The starting design is a 92-residue minibinder that lays its second helix across the strands and loops of a DUF5301 domain-containing protein from an unclassified Geomicrobium. All structures and binding effects described here come from computation, not laboratory tests.

Target sequence: MIRFIKRATPSFIVLLIASAIYIWFWDMNRQSTIADELQETEESFGPFDDIQLIDMDSEKRVRNQEELVNFLQQIGDVDIILTDEPRGDYLYEFVFRNDEDNITTLWTIYENGVYFIAHNNYAATDADDNLIQQIENADFHWE

Starting binder sequence: SKEEEIKKIFKDNKERHIKIIEEKGLTSKRDLWMVVRSFIYEIREVNPEVSDYSDDLVDAISELIDAYLSGDMSLDEMFDQLAEEIEEAIDK

Predicted starting complex, target first:
């Protein structure tokens, strides 16, 4: 029964298991940033060559690309985390266009500060990073 | 009628969104959800009543995408069922 079968090192297998456990726990508790989520989206569906922000109440839109890019860069470092909070009313939506592939990508923002990105709800980890307040305080040209 | 208009939009756009999924080789739930949201957005541009993602609609969409990813459903079937779920959500 006992043979010298030392082709695989037990240490390596333990490291693989430990790494998987560490990655799983880190991923469960992982915070991301708005920039991280936008980058992941752009990797699949980009490049985005047109952005709009829609106010769902007035149906007005921001179409100025410089204003939108500057705003997104400003909020890119906001920390977000998965949330089980129910969504509130539909308040704002970013619309990202890739004209080459003719596809639209959406990022939905609810009045209670929940973000619906792809299939997940997120919230800012710091209440002071409320995206609603930042949108409303931005000097956007609504048309 | 709204139902006829919505069905026409679904039919006209189904093939385009299937083509996006197939040409890009999309295999993740995240990416498929984003294509579904694009599909719904185009319907919403004609019918604003489609603007809200209720928890029931979100769950139904997730189940349809899971069925496709597991091989239990084709893309064609997934979008046909999606159209039915969206129509039911509008009628409520």
């Amino acid at each position: 029964m006992i043979r010298f079968i030392k082709r695989a090192t037990p240490s390596f297998i333990v490291l693989l298991i430990a790494s998987a456990i560490y990655i799983w726990f880190w991923d469960m508790n992982r915070q991301s940033t708005i920039a991280d989520e936008l980058q992941e989206t752009e990797e699949s569906f980009g490049p985005f060559d047109d952005i709009q922000l829609i106010d769902m109440d007035s149906e007005k839109r921001v179409r100025n690309q410089e204003e939108l890019v500057n705003f997104l860069q400003q909020i890119g470092d906001v920390d977000i985390i998965l949330t089980d909070e129910p969504r509130g009313d539909y308040l704002y939506e970013f619309v990202f266009r890739n004209d080459e592939d003719n596809i639209t990508t959406l990022w939905t923002i609810y009045e209670n500060g929940v973000y619906f990105i792809a299939h997940n709800n997120y919230a800012a980890t710091d209440a002071d990073d409320n995206l609603i307040q930042q949108i409303e305080n931005a000097d956007f040209h609504w048309e | 009628s709204k139902e006829e208009e919505i069905k026409k939009i679904f039919k006209d756009n189904k093939e385009r969104h299937i083509k996006i999924i197939e040409e890009k080789g999309l295999t993740s739930k995240r990416d498929l959800w984003m294509v579904v949201r694009s599909f719904i957005y185009e319907i919403r541009e004609v019918n604003p009543e489609v603007s809200d993602y209720s928890d029931d609609l979100v769950d139904a969409i997730s189940e349809l995408i899971d069925a496709y990813l597991s091989g239990d459903m084709s893309l064609d079937e997934m979008f046909d069922q999606l159209a039915e779920e969206i129509e039911e959500a509008i009628d409520k």

The binder's first helix meets the target loop from Asp101 to Ile103, while the loop after its second helix and the start of its third reach target Arg87 and Tyr90. Each candidate edits the binder and is compared with the reference, the best design so far.

The first candidate changes Asp55 to Arg, replacing a third-helix residue that forms a salt bridge with target Arg87. The predicted binding outlook is neutral. Arg55 finds no steady partner, and binder Tyr41 loses its hydrogen bond to target Arg61. Tolerance of a charge reversal suggests that the salt bridge contributes little.

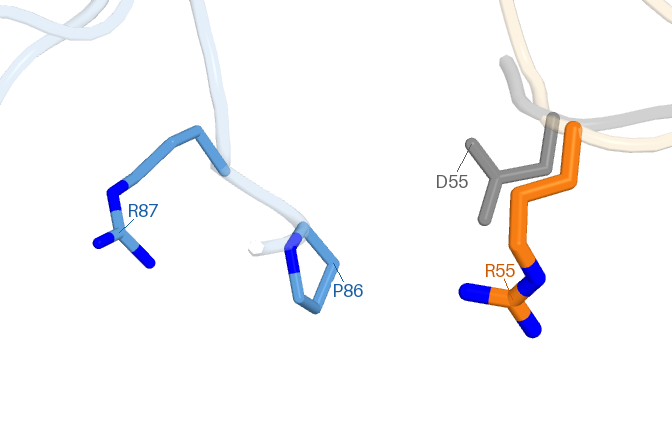
Asp55 to Arg beside target Pro86 and Arg87, with the old side chain gray, the new one orange and target residues blue. Here and below, any dashes link polar atoms that lie close in one sampled model; some don't hold up in repeat predictions, and the text doesn't count them.

Arg30, in the second helix, forms salt bridges with target Glu37 and Glu40 and hydrogen bonds with Thr41 and the Glu37 backbone. The Arg30 to Asp variant shows unchanged predicted binding. Asp30 instead rests on target Ala118 and hydrogen bonds to His119 and Asn120, which may compensate. The reference stays.

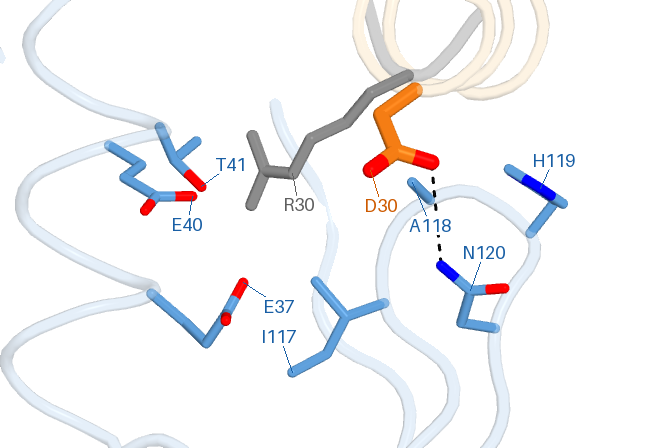
Arg30 to Asp, with target Glu37, Glu40, Thr41 and Ala118 to Asn120.

Trp33 to Ser removes a large second-helix ring that lies against target Phe116, Ala118 and His119. With this edit in place, modelled binding is about the same as for the reference. Ser33 touches only Ala118, and a few contacts elsewhere lapse, so the ring appears dispensable despite the surface it covers.

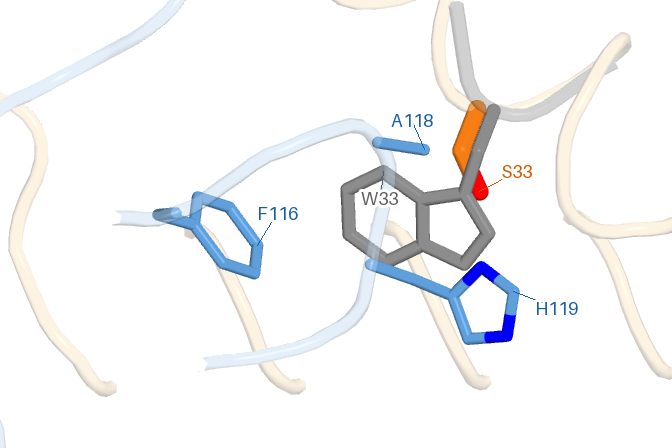
Trp33 to Ser, with target Phe116, Ala118 and His119.

Next, Lys29 to Arg accompanies Tyr41 to Lys, both in the second helix. Lys29 touches target His119, while Tyr41 covers target Val95, Thr104 and Leu106 and hydrogen bonds to Arg61. Against the reference, the pair is computed to be equivalent. Arg29 still meets His119. Lys41 keeps the Val95 and Leu106 contacts and takes over the salt bridge to target Glu93 from binder Arg37. Its long hydrocarbon stem probably stands in for part of the ring.

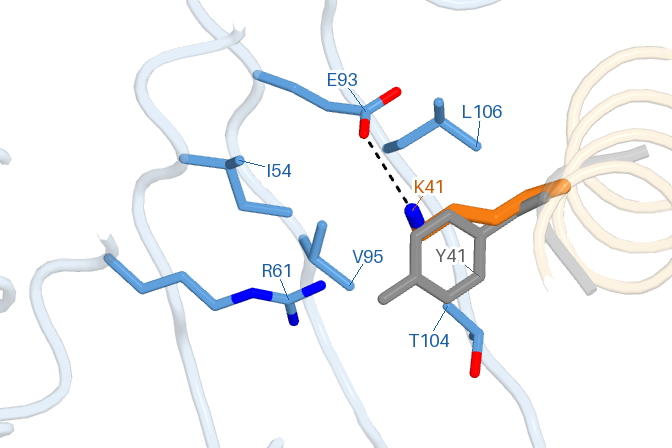
Tyr41 to Lys, with target Arg61, Glu93, Val95, Thr104 and Leu106.

Leu26 to Arg and Arg44 to Ser alter a loop residue that rests on target Phe45 and a second-helix residue that bonds to target Tyr90 and Glu93. The predicted outlook for binding is negative. Neither replacement holds a steady contact. Serine is probably too short to reach, and arginine is a poor substitute for leucine against an aromatic ring, so either could be responsible.

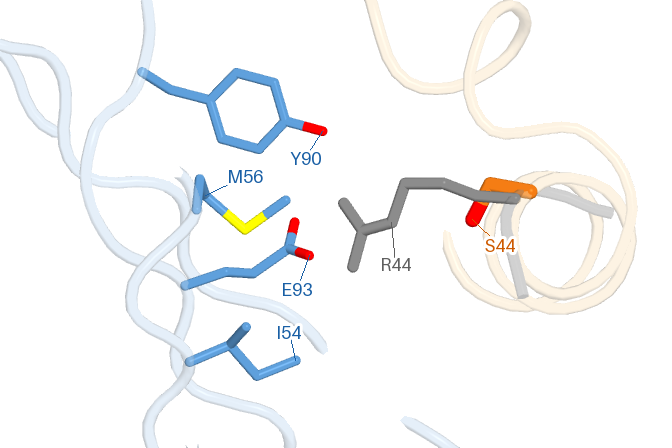
Arg44 to Ser, with target Ile54, Met56, Tyr90 and Glu93.

Lys29 to His comes with Trp33 to Gln. Both original residues touch target His119, and the tryptophan also covers Phe116 and Ala118. This variant shows poorer predicted binding. The new side chains touch only His119, while binder Arg37 loses its hold on target Leu106 and the Phe116 backbone. Since serine is tolerated at 33, losing the ring is an incomplete explanation, and the disturbance of Arg37 may matter more.

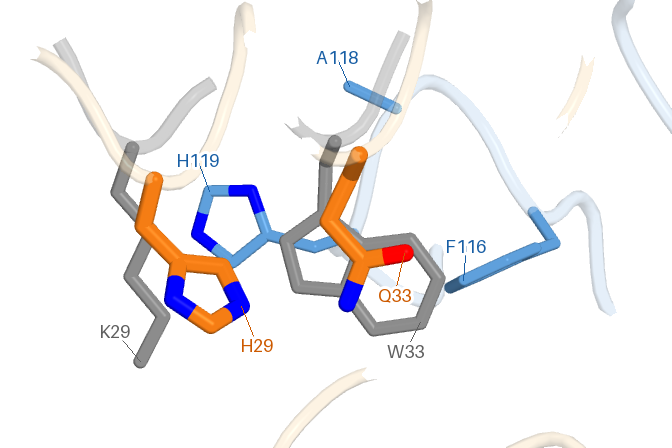
Trp33 to Gln and Lys29 to His, with target Phe116, Ala118 and His119.

In the first helix, Arg16 lies against target Asn102 and hydrogen bonds to its backbone. With Arg16 to Gln in place, binding is expected to match the reference. Glutamine keeps the hydrogen bond, suggesting that a donor suffices here without a positive charge.

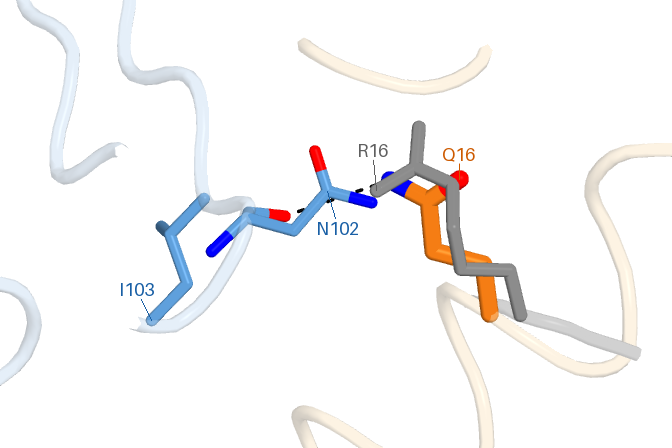
Arg16 to Gln, with target Asn102 and Ile103.

Arg30 to Thr and Arg44 to Met remove the arginines that pair with target Glu37 and Glu40 at one end of the second helix and Glu93 at the other. The model places this candidate below the reference. Thr30 only grazes target Ala118 and His119, Met44 has no steady partner, and binder Tyr41 and Glu45 release target Arg61. Both candidates lacking Arg44 fare worse, which hints at a need for its polar tip, although neither isolates it.

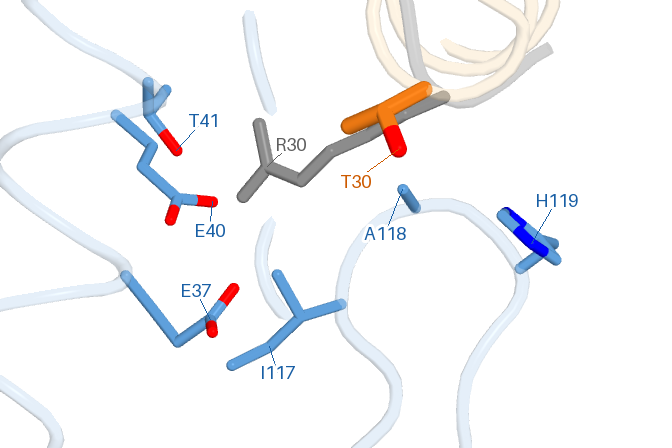
Arg30 to Thr, with target Glu37, Glu40, Thr41, Ala118 and His119.

Tyr53 to Val shrinks a loop residue whose ring touches target Phe116 and whose backbone hydrogen bonds to Arg87. The computed binding outlook is neutral. The Val53 backbone bonds to target Tyr90 instead, and binder Val58 settles against Arg87. This edge of the interface seems able to rearrange at little cost.

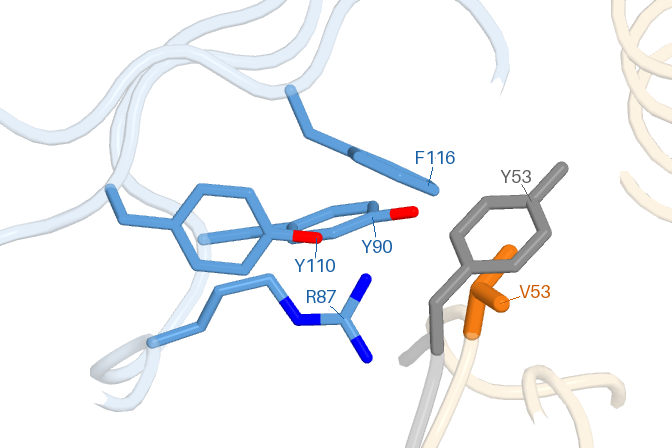
Tyr53 to Val, with target Arg87, Tyr90, Tyr110 and Phe116.

Lys24, in the first helix, lies against target Asp101 and forms a salt bridge with it. The Lys24 to Asn variant shows weaker predicted binding. Asn24 makes no steady contact, and binder Arg30 loses its bond to the target Glu37 backbone. Because the edit stands alone, it suggests that lysine's reach and charge matter beside this acidic loop residue.

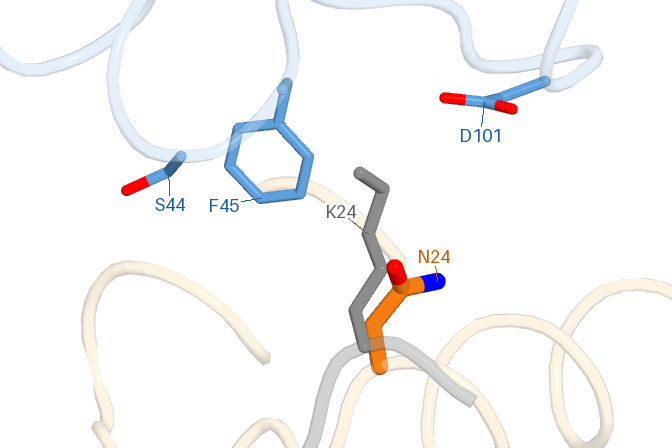
Lys24 to Asn, with target Ser44, Phe45 and Asp101.

The next candidate combines Ile20 to Val with Met34 to Ile. Ile20, in the first helix, touches target Ile103, and Met34, in the second, sits among target Thr41, Phe45, Thr105 and Ala118. With both edits in place, modelled binding is stronger than for the reference, so they are carried forward. Val20 keeps Ile103, which binder Ser38 now also touches, and Ile34 keeps Phe45 and Ala118. More compact hydrophobic side chains may let the helices seat better, but the credit cannot be divided between them.

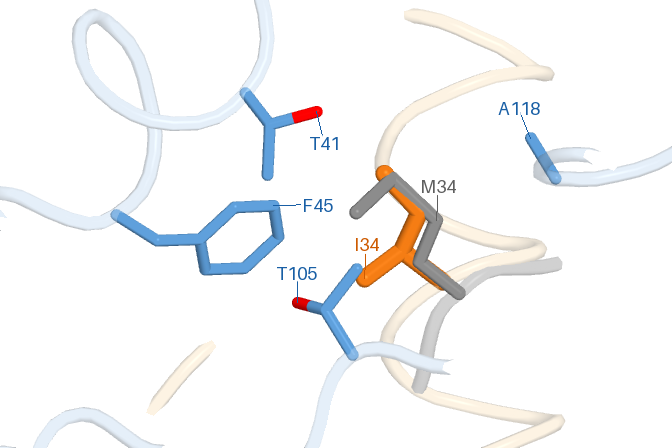
Met34 to Ile, with target Thr41, Phe45, Thr105 and Ala118.

Arg30 to Ser is now paired with Arg37 to Leu. Arg30 still engages target Glu37, Glu40 and Thr41. Arg37, midway along the second helix, lies on target Leu106 and Phe116 and hydrogen bonds to Thr108 and the backbones of Phe116 and Ala118. Relative to the new reference, predicted binding is far worse. Ser30 bonds to target His119, while Leu37 only brushes Leu106 and Phe116. Binder Val20 and Ile34 also lose contacts. Leucine cannot donate side-chain hydrogen bonds, which plausibly explains part of the drop.

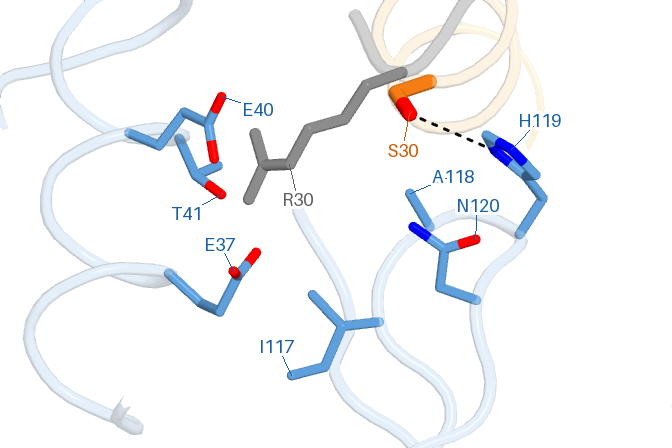
Arg30 to Ser, with target Glu37, Glu40, Thr41 and His119.

Asp31 to Val and Val58 to Ala change a second-helix residue that bonds to target Ser44 and touches Phe45, and a third-helix residue that touches target Phe116. The outlook for binding is predicted to be neutral. Val31 retains Phe45, Ala58 just reaches target Arg87, and binder Glu45 regains its salt bridge with target Arg61. The Ser44 bond looks expendable in this combination.

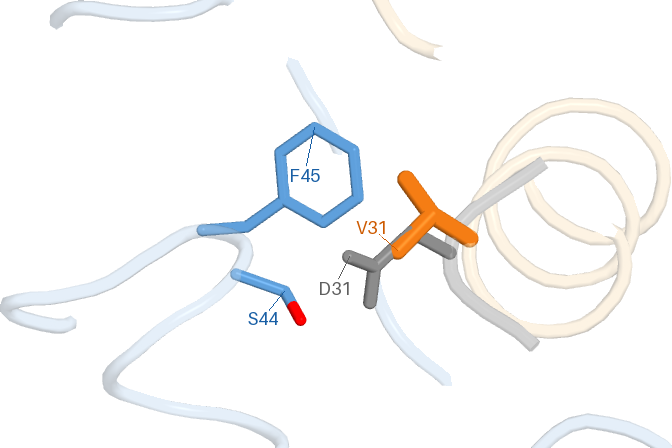
Asp31 to Val, with target Ser44 and Phe45.

Trp33 to Phe swaps the ring against target Phe116 and His119, while Arg37 to Gln replaces the side chain bonded to target Thr108 and the nearby backbone. The variant shows poorer computed binding. Phe33 keeps the tryptophan's partners and adds Ala118, but Gln37 makes only faint contact. Position 37 is the likelier cause, since glutamine, though polar, is shorter and makes none of arginine's bonds here.

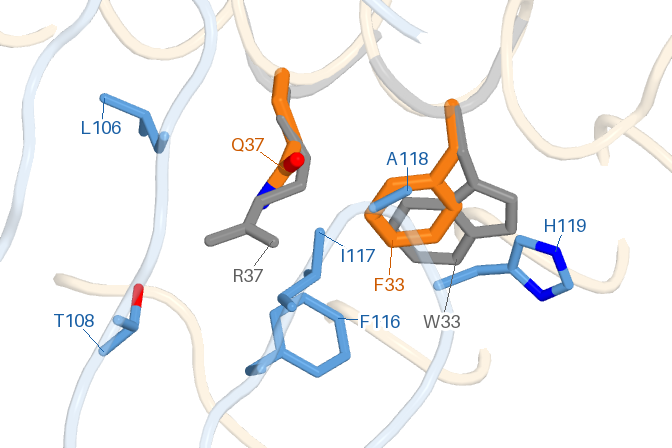
Arg37 to Gln and Trp33 to Phe, with target Leu106, Thr108, Phe116, Ala118 and His119.

Arg30 to Ser returns with Asp52 to Ser, altering the partner of target Glu37 and Glu40 and a loop residue that touches target Tyr90. With these in place, binding is expected to be weaker than for the reference. Ser52 keeps Tyr90, but Ser30 only skims target Ala118 and His119, and binder Asp31, Ser51 and Tyr53 lose contacts. Position 30 may need firm polar partners, which both arginine and aspartate find, though the loop edit could also contribute.

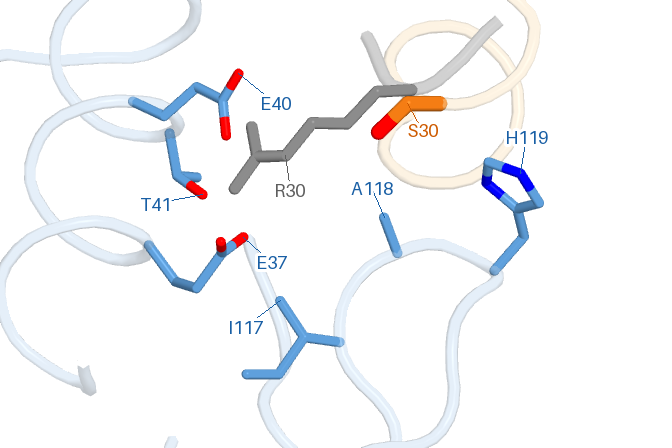
Arg30 to Ser, with target Glu37, Glu40, Thr41, Ala118 and His119.

Asp55 to Glu lengthens the acid paired with target Arg87. The model rates this candidate level with the reference. Glu55 loses the salt bridge and only grazes target Pro86 and Arg87, again suggesting that little depends on this pairing.

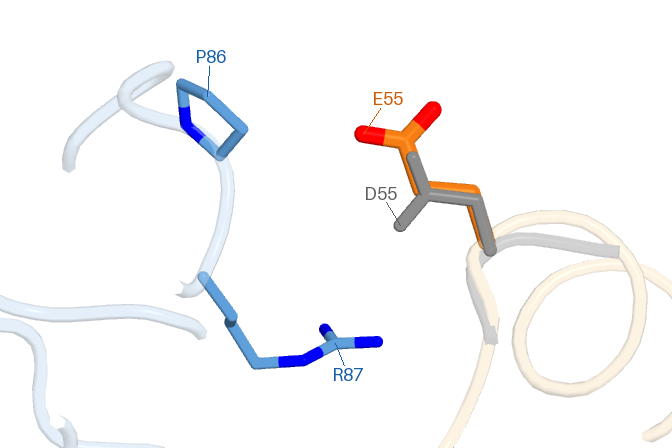
Asp55 to Glu, with target Pro86 and Arg87.

Val20 to Ala trims the first-helix side chain resting on target Ile103. The predicted binding outlook is positive, and the edit is carried forward. Ala20 still touches Ile103, and binder His17 now joins it. Alanine favors helices, and its small size probably lets this one approach the target loop more closely.

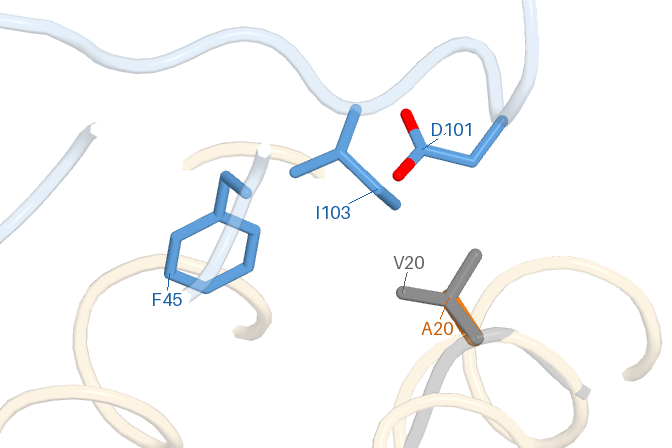
Val20 to Ala, with target Phe45, Asp101 and Ile103.

The best design overall therefore carries Ile20 to Ala and Met34 to Ile. It is predicted to bind far better than the start, with a confidently modelled interface.

Final binder sequence: SKEEEIKKIFKDNKERHIKAIEEKGLTSKRDLWIVVRSFIYEIREVNPEVSDYSDDLVDAISELIDAYLSGDMSLDEMFDQLAEEIEEAIDK

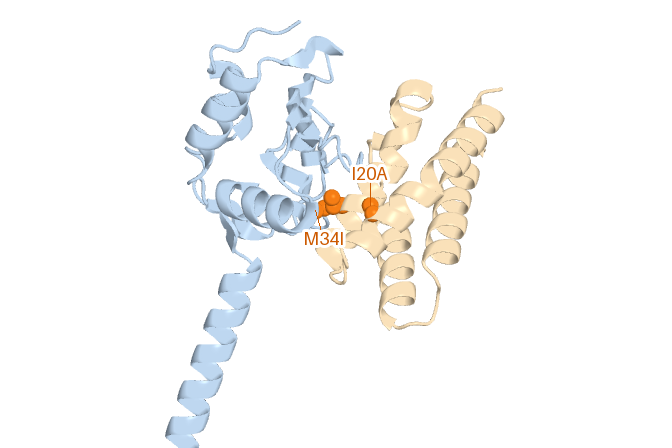
The final complex, with the target pale blue, the binder pale orange and the side chains that differ from the start as orange spheres.

For this target, the predictions favor a small residue at binder position 20 against target Ile103 and a long, positive one at 24 beside target Asp101. Each is supported by a single edit. They also favor, on evidence from paired edits, a branched hydrophobic residue at 34 against target Phe45 and Ala118, arginine at 37 to bond with target Thr108 and the neighboring backbone, and arginine at 44 for target Tyr90 and Glu93.

Binder position 30 accepts arginine or aspartate, whereas serine and threonine appear there only in candidates predicted to be weaker. Positions 16, 31, 33, 41, 53 and 55 each tolerate at least one substitution, so a visible contact is not necessarily an important one. The predictions argue most against restoring bulk at 20, placing a short neutral residue at 24, and stripping away the arginines that reach the target's backbone and acidic side chains.